# Shaping a nanobody against a DksA/TraR zinc finger protein

The surface covered by this nanobody spans two long helices, a loop and the shorter helices on either side of that loop. It mixes exposed hydrophobic side chains with charged and polar ones. The target is a zinc finger DksA/TraR C4-type domain-containing protein from unclassified Acidobacteriota, and the sequence used may be just one domain of it.

Target sequence: MEALVDVDKFRRRLLALEDELRQRIEREVESARQTIDEQPAASDQSVVDELKEESFLLADNDRALLAQVRAALKRIEDGTFGRCVVDGGPIEEKRLEAVPWTQYCVKHQEQLEQTAALHTPKL

Starting nanobody: QLQLVESGGGLVQAGGSMRLSCAASGSVSRYIMGWHRQAPGKQRELVAAIFGSFIFYDDSVKGRFTISRDNTKNTVYLQMNSLKVEDTAVYYCARYDNGGGLEYAYWGQGTQVTVSS

Predicted complex (target, then binder):
Amino acid sequence: MEALVDVDKFRRRLLALEDELRQRIEREVESARQTIDEQPAASDQSVVDELKEESFLLADNDRALLAQVRAALKRIEDGTFGRCVVDGGPIEEKRLEAVPWTQYCVKHQEQLEQTAALHTPKL
Amino acid sequence: QLQLVESGGGLVQAGGSMRLSCAASGSVSRYIMGWHRQAPGKQRELVAAIFGSFIFYDDSVKGRFTISRDNTKNTVYLQMNSLKVEDTAVYYCARYDNGGGLEYAYWGQGTQVTVSS
Repeated sequence: MEALVDVDKFRRRLLALEDELRQRIEREVESARQTIDEQPAASDQSVVDELKEESFLLADNDRALLAQVRAALKRIEDGTFGRCVVDGGPIEEKRLEAVPWTQYCVKHQEQLEQTAALHTPKL
Repeated sequence: QLQLVESGGGLVQAGGSMRLSCAASGSVSRYIMGWHRQAPGKQRELVAAIFGSFIFYDDSVKGRFTISRDNTKNTVYLQMNSLKVEDTAVYYCARYDNGGGLEYAYWGQGTQVTVSS
């Protein structure tokens, strides 16, 4: 099947982003370790817990994007890059240029995010 | 709580230049940052985005607009050159959660750019 887009362009951009995210995550994890190693006695545990939570949240955010970037690189290797995983249809090149890690077209991405918002607890 | 404040908009003649600024109350380097615009009667559209070495421009602005950031000031810029009447819009600064699709963001209140012929 003919590729819809120039995958070499997207591969180079995704590889650069992967490398940058790996380095960011490593720094965030090392910062969390230094906070633990430098903490005073147990009387400061609440401060240590807050700093650990902040570093963990930053790393989790970057890890989520890194996972999507790696999955996109895998789709390039598999020859399926540029196809929406919901219906196999093409993702517009304009969208791929903006969001090269996406596995969804605009419509299905919006449906997914609306569904996630409906899972927010309410009374 | 995140605050994004755009500035720098106004009236400019076609062919002119203008720089927009977006001051953030928190880090701009840790997130995908971007500019969107909305012309009257049209949907908001992504104009440019930046994250580390990753930069995106919409085809309609490539070669004319430059997105940049100053991490020490937590500020994102949009340098707009060779402006056209069709660039007239409200321009919004955006911060995105990493891993999202850029459709949902934290938004500023916007700054009006009007390009006269």

All structures and shifts in binding described here are computed, not measured. Each round alters the incumbent, the best design so far, and is judged against it. Changes are always in the binder, mostly in its three binding loops, CDR1, CDR2 and CDR3, and target residues are identified as such.

## Round 1: Y31S and E103Y

With Y31S in CDR1 and E103Y in CDR3, computed binding goes down sharply. In the starting design, Y31 only grazes target N61, while E103 forms a salt bridge with target R95 and lies near the like charge of target E113. The variant cannot be placed reliably on the target, so its contacts cannot tell us which change is responsible. The starting design remains the incumbent.

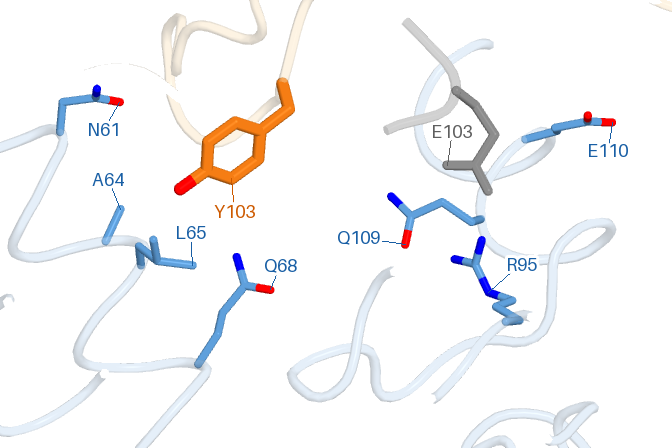
E103Y laid onto the earlier pose, with the old side chain gray, the new one orange, and target residues including Q68, R95 and Q109 blue. Dashes in these pictures mark polar contacts in a single prediction; some don't hold up in repeat predictions, and the text doesn't count them.

## Round 2: E103V

E103V on its own comes out ahead in the prediction. Valine gives up the salt bridge to target R95 and only brushes target Q109 and E113, but it also removes a negative charge from beside the latter. Target R95 finds another partner in the backbone of binder G101. Relief of repulsion plausibly outweighs the lost ion pair, and E103V is carried forward.

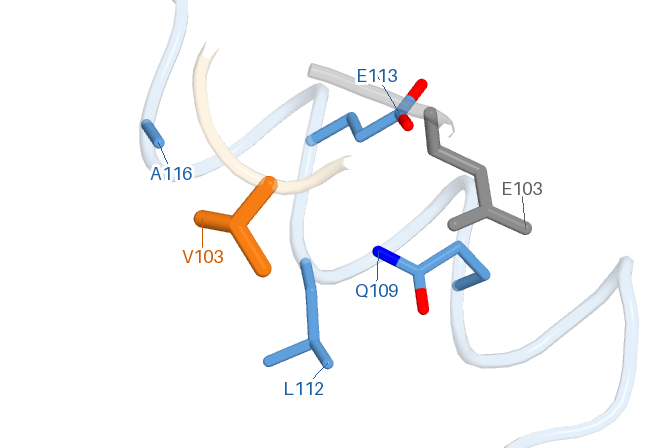
E103V near target Q109, L112, E113 and A116, with the old binder laid onto the new pose.

## Round 3: G100L and L102V

The CDR3 pair G100L and L102V is predicted to be severely damaging. Beforehand, G100 lightly touches target Q68 and W101, and L102 rests against target V99; afterwards, no dependable pose emerges. Glycine allows backbone shapes that leucine resists, and valine has less reach than leucine, so either change could be at fault. Neither is kept.

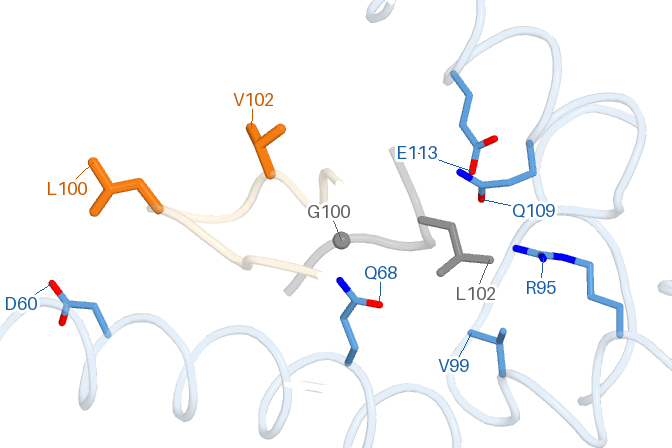
G100L and L102V laid onto the earlier pose, near target Q68, R95, V99 and Q109.

## Round 4: G52A and Y104F

Combining G52A in CDR2 with Y104F in CDR3 is expected to reduce affinity. A52 presses against target E20, which glycine hardly reaches, and binder position 104 trades a glancing contact with target H119 for packing against target E113. Both new contacts put nonpolar groups beside acidic residues, which may be a poor match. The incumbent stays.

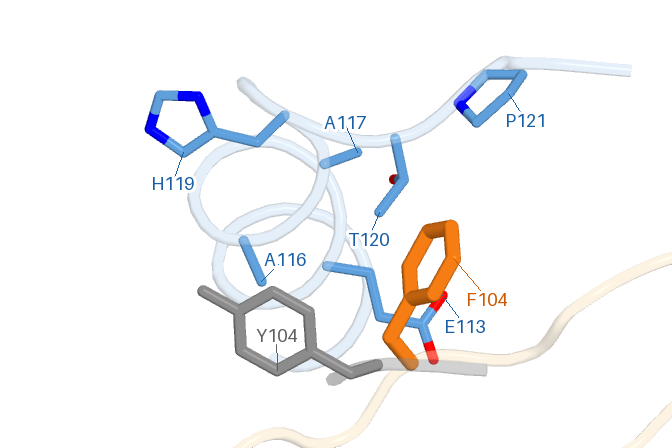
Y104F with target E113, A116, H119 and their neighbours.

## Round 5: F51W and G101S

For F51W in CDR2 and G101S in CDR3, the predicted effect is strongly negative. The incumbent's F51 nestles among target L17, L21, R24 and L65, and its G101 backbone hydrogen-bonds to target R95. The variant has no trustworthy placement. Tryptophan may be too large for the leucine-rich patch, or serine may disturb CDR3, and both changes are dropped.

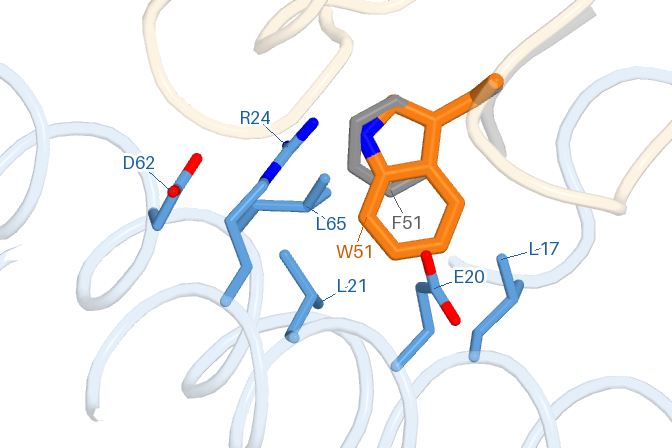
F51W among target L17, L21, R24 and L65.

## Round 6: I32Y and G99R

Computed binding goes up with I32Y in CDR1 and G99R in CDR3. Tyrosine keeps isoleucine's contact with target W101 and adds a hydrogen bond to the backbone of target A98. Position 99 loses its backbone hydrogen bond to target Q68, and the arginine finds no lasting partner.

The pose shifts: the R30 backbone now bonds to target N61, while G101 releases target R95 and L102 leaves target V99. Tyrosine's ability to both pack and hydrogen-bond is an attractive explanation, though this round does not isolate it. Both changes enter the incumbent.

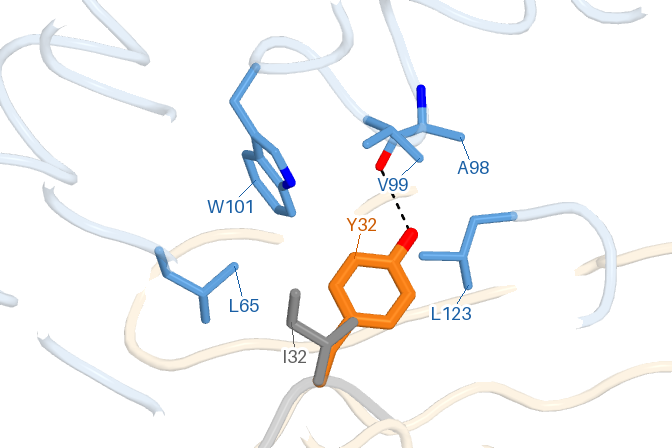
I32Y beside target A98, V99 and W101.

## Round 7: F54R and N98F

A variant carrying F54R in CDR2 and N98F in CDR3 comes out behind in the prediction. F54 lies against target R13, L17, A98 and P100, whereas arginine merely skims target E20. F98 retains contact with target N61 and L65 and adds target A64, Q68 and W101. The binder also moves, breaking a salt bridge between its R30 and target E28. Lost packing at position 54 may outweigh the additions at 98, and the pair is set aside.

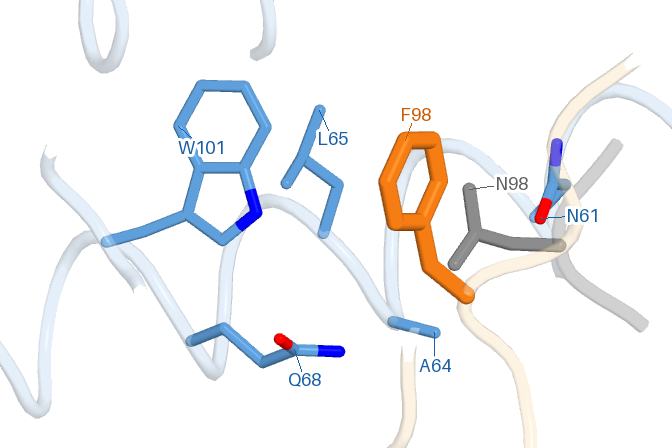
N98F with target N61, A64, L65, Q68 and W101.

## Round 8: Y96V

Y96V in CDR3 is predicted to be tolerated, leaving binding about the same. Neither side chain holds a steady contact with the target, which probably explains the indifference. The backbone hydrogen bond from R30 to target N61 disappears at no evident cost. The incumbent keeps Y96.

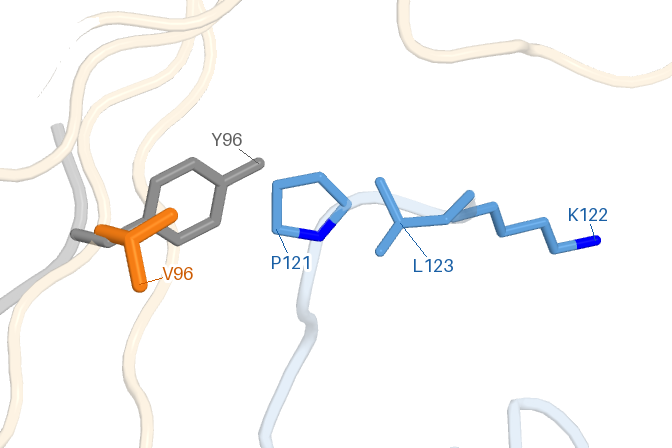
Y96V with target P121, K122 and L123.

## Round 9: G52W

Computed binding goes down when G52W is made in CDR2. Glycine scarcely meets target E20 and R24, while tryptophan packs against both and against target L17 and L21. The binder shifts, gaining some contacts elsewhere but losing CDR1 contacts with target R24 and N61. The ring seems to crowd a patch that F51 already occupies. Together with round 4, this suggests that position 52 is best left without a side chain, and glycine stays.

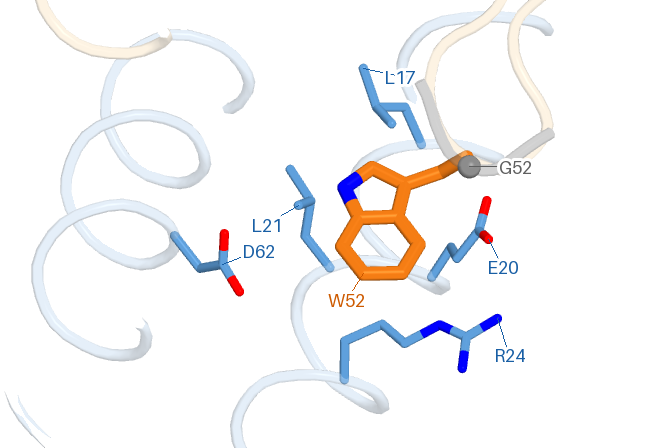
G52W beside target L17, E20, L21 and R24.

## Round 10: I55P and L102Y

I55P in CDR2 with L102Y in CDR3 is expected to reduce affinity greatly. In the incumbent, the I55 backbone hydrogen-bonds to target R13, and L102 just reaches target A116. The variant's position is too uncertain to interpret. Proline constrains the backbone and lacks an amide hydrogen, so it could distort CDR2, but the bulkier tyrosine may also contribute. The incumbent stands.

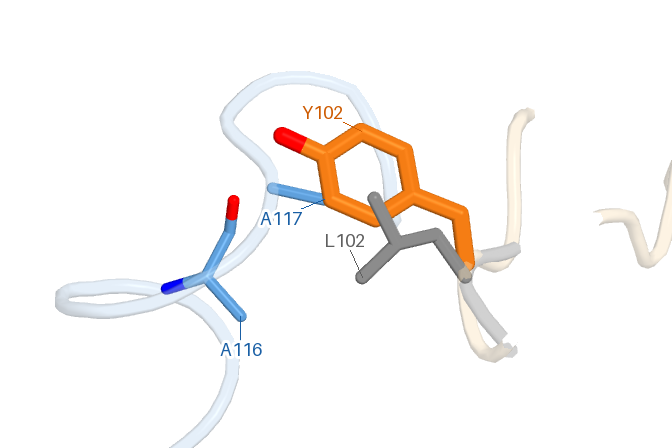
L102Y laid onto the earlier pose, near target A116 and A117.

## Round 11: D58Q and V103Y

The predicted effect of D58Q in CDR2 and V103Y in CDR3 is negative. Neutral glutamine loses the salt bridge to target K94. Tyrosine, replacing a valine with no steady contact in this pose, only grazes target Q109 and E113. F51 also loses its packing against target R24, as does N98 against target L65. Little appears to offset these losses, and neither change is retained.

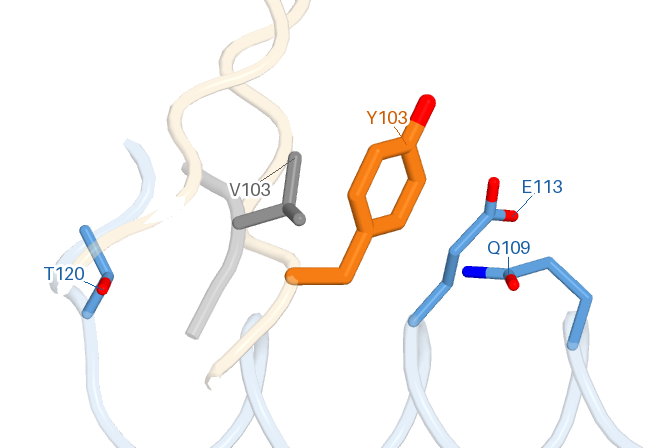
V103Y near target Q109, E113 and T120.

## Round 12: Y32R

Y32R alone comes out far behind in the prediction. It removes the ring that lies against target W101 and the hydrogen-bonding partner of target A98, and no reliable pose remains. Arginine can donate hydrogen bonds too, but its charge and flexibility probably suit this largely nonpolar site poorly. Y32 stays.

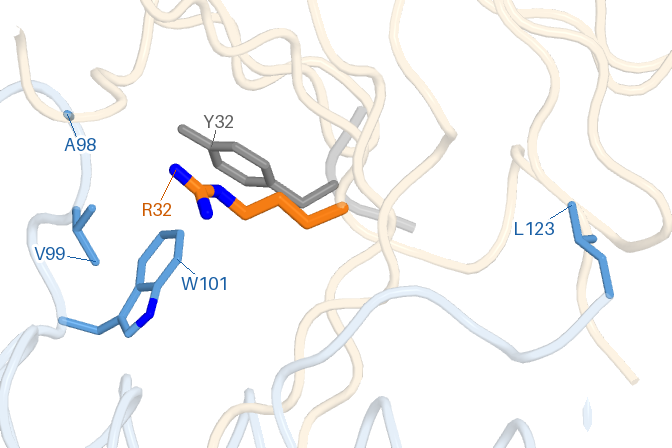
Y32R beside target A98, V99 and W101.

## Round 13: F54V and F56I

Together, the CDR2 changes F54V and F56I are predicted to be highly advantageous. Position 54 moves from target R13, L17, A98 and P100 to target A16, L17 and E20. Position 56 leaves target E97 and A98 for target R13, so both side chains now sit along the target's first helix.

The whole binder resettles. Y32 gains packing against target L17, and the R30 backbone switches from target N61 to target R24. Framework residue E45 meets target K94 as D58 loses its salt bridge there, and D59 escapes the like charge of target E97. Smaller branched side chains may permit a better overall fit, though their separate contributions are unknown. This variant becomes the incumbent.

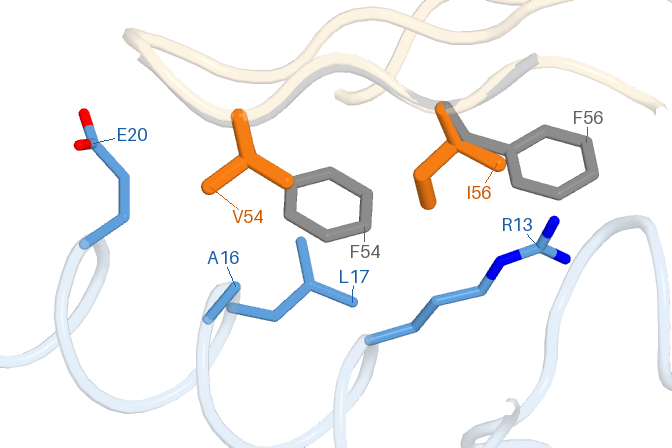
F54V and F56I with target R13, A16, L17 and E20, the old binder laid onto the new pose.

## Round 14: S29W and Y32M

Making S29W and Y32M in CDR1 sends computed binding steeply down. W29 keeps the backbone hydrogen bond to target R24 and adds packing there. M32 still contacts target L17 and W101 but loses tyrosine's bond to target A98, while Y31 and N98 lose contacts with target N61. The missing tyrosine is a likely cause, in line with round 12, although W29 cannot be cleared. Both changes are discarded.

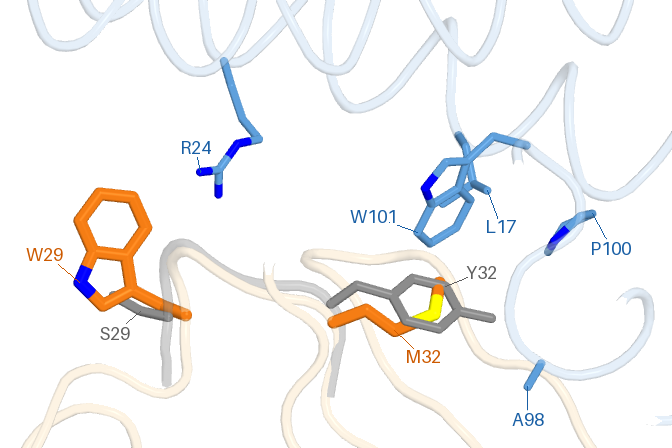
S29W and Y32M with target L17, R24, A98 and W101.

## Round 15: V103L

V103L in CDR3 has a large negative predicted effect. In the incumbent's present pose, valine fits against target V99, W101 and T102, with a backbone hydrogen bond to target Q109. Leucine keeps that bond and packs against target V99 and Q109, but loses the other two contacts.

Its neighbours suffer as well: N98 and G101 lose hydrogen bonds to target W101 and Q103, respectively, and L102 parts from target Y104. A compact side chain here apparently lets the whole loop sit close to the target. Valine is retained.

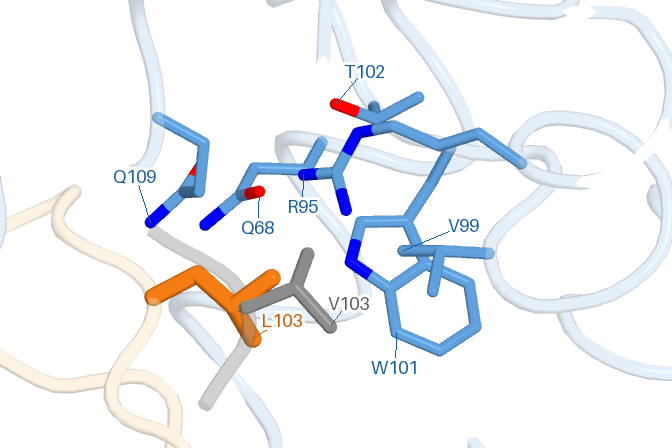
V103L among target V99, W101, T102 and Q109.

## Round 16: Y96R

With Y96R in CDR3, computed binding is essentially unchanged. Y96 now lies against target V99, and arginine preserves that contact while bringing a positive charge near target R95. Elsewhere, R30 approaches the like charge of target R24, and Y31 gains packing against target L58. As in round 8, position 96 seems permissive. The incumbent is not replaced.

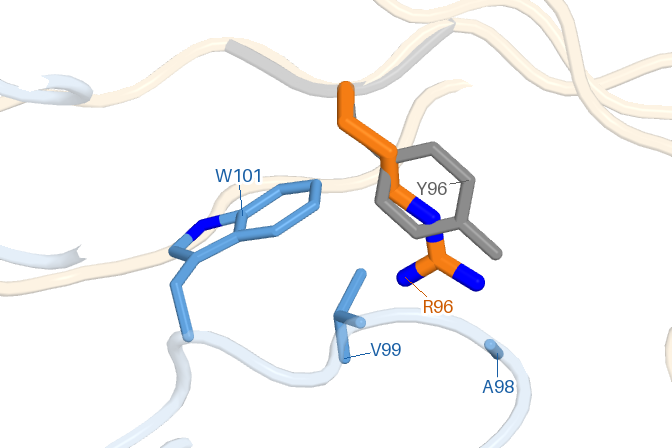
Y96R near target A98, V99 and W101.

## The final design

The best design overall is that of round 13, carrying I32Y, F54V, F56I, G99R and E103V. It comes out far ahead of the start in the prediction, and its interface is modelled with confidence.

Final nanobody: QLQLVESGGGLVQAGGSMRLSCAASGSVSRYYMGWHRQAPGKQRELVAAIFGSVIIYDDSVKGRFTISRDNTKNTVYLQMNSLKVEDTAVYYCARYDNRGGLVYAYWGQGTQVTVSS

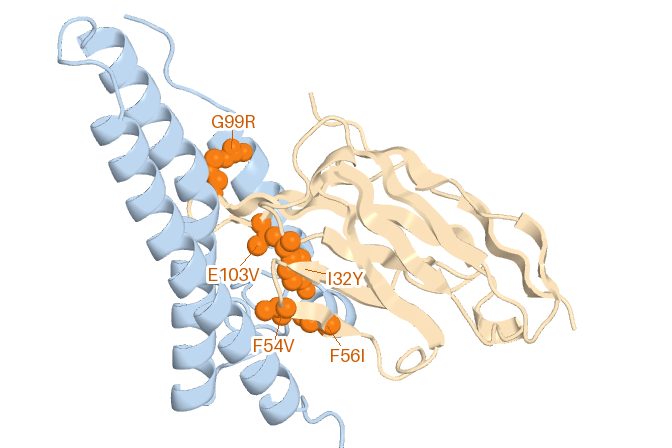
The final complex, with the target pale blue, the binder pale orange, and side chains that differ from the start as orange spheres.

## What this target wants from a binder

The predictions favor two aromatic anchors: F51 in the patch formed by target L17, L21 and L65, and Y32 against target L17 and W101, with its hydrogen bond to target A98. Along the target's first helix, they favor modest side chains: glycine at 52, serine at 53 to hydrogen-bond with target E20, and the branched pair V54 and I56.

In CDR3, the favored arrangement places compact V103 against the target loop, L102 against target Y104 and L112, and polar N98 within hydrogen-bonding reach of target N61, Q68 and W101. CDR1 backbone bonds to target R24 and a salt bridge from E45 to target K94 add polar support, while binder position 96 has room for variation.

The clearest things to avoid are bulk at 52, arginine at 32, and a longer or acidic side chain at 103. Tryptophan at 51, proline at 55 and replacements at 100 to 102 also deserve caution, though they are tested only in pairs. Throughout, an added local contact matters less to predicted binding than how well the binder's loops fit the target together.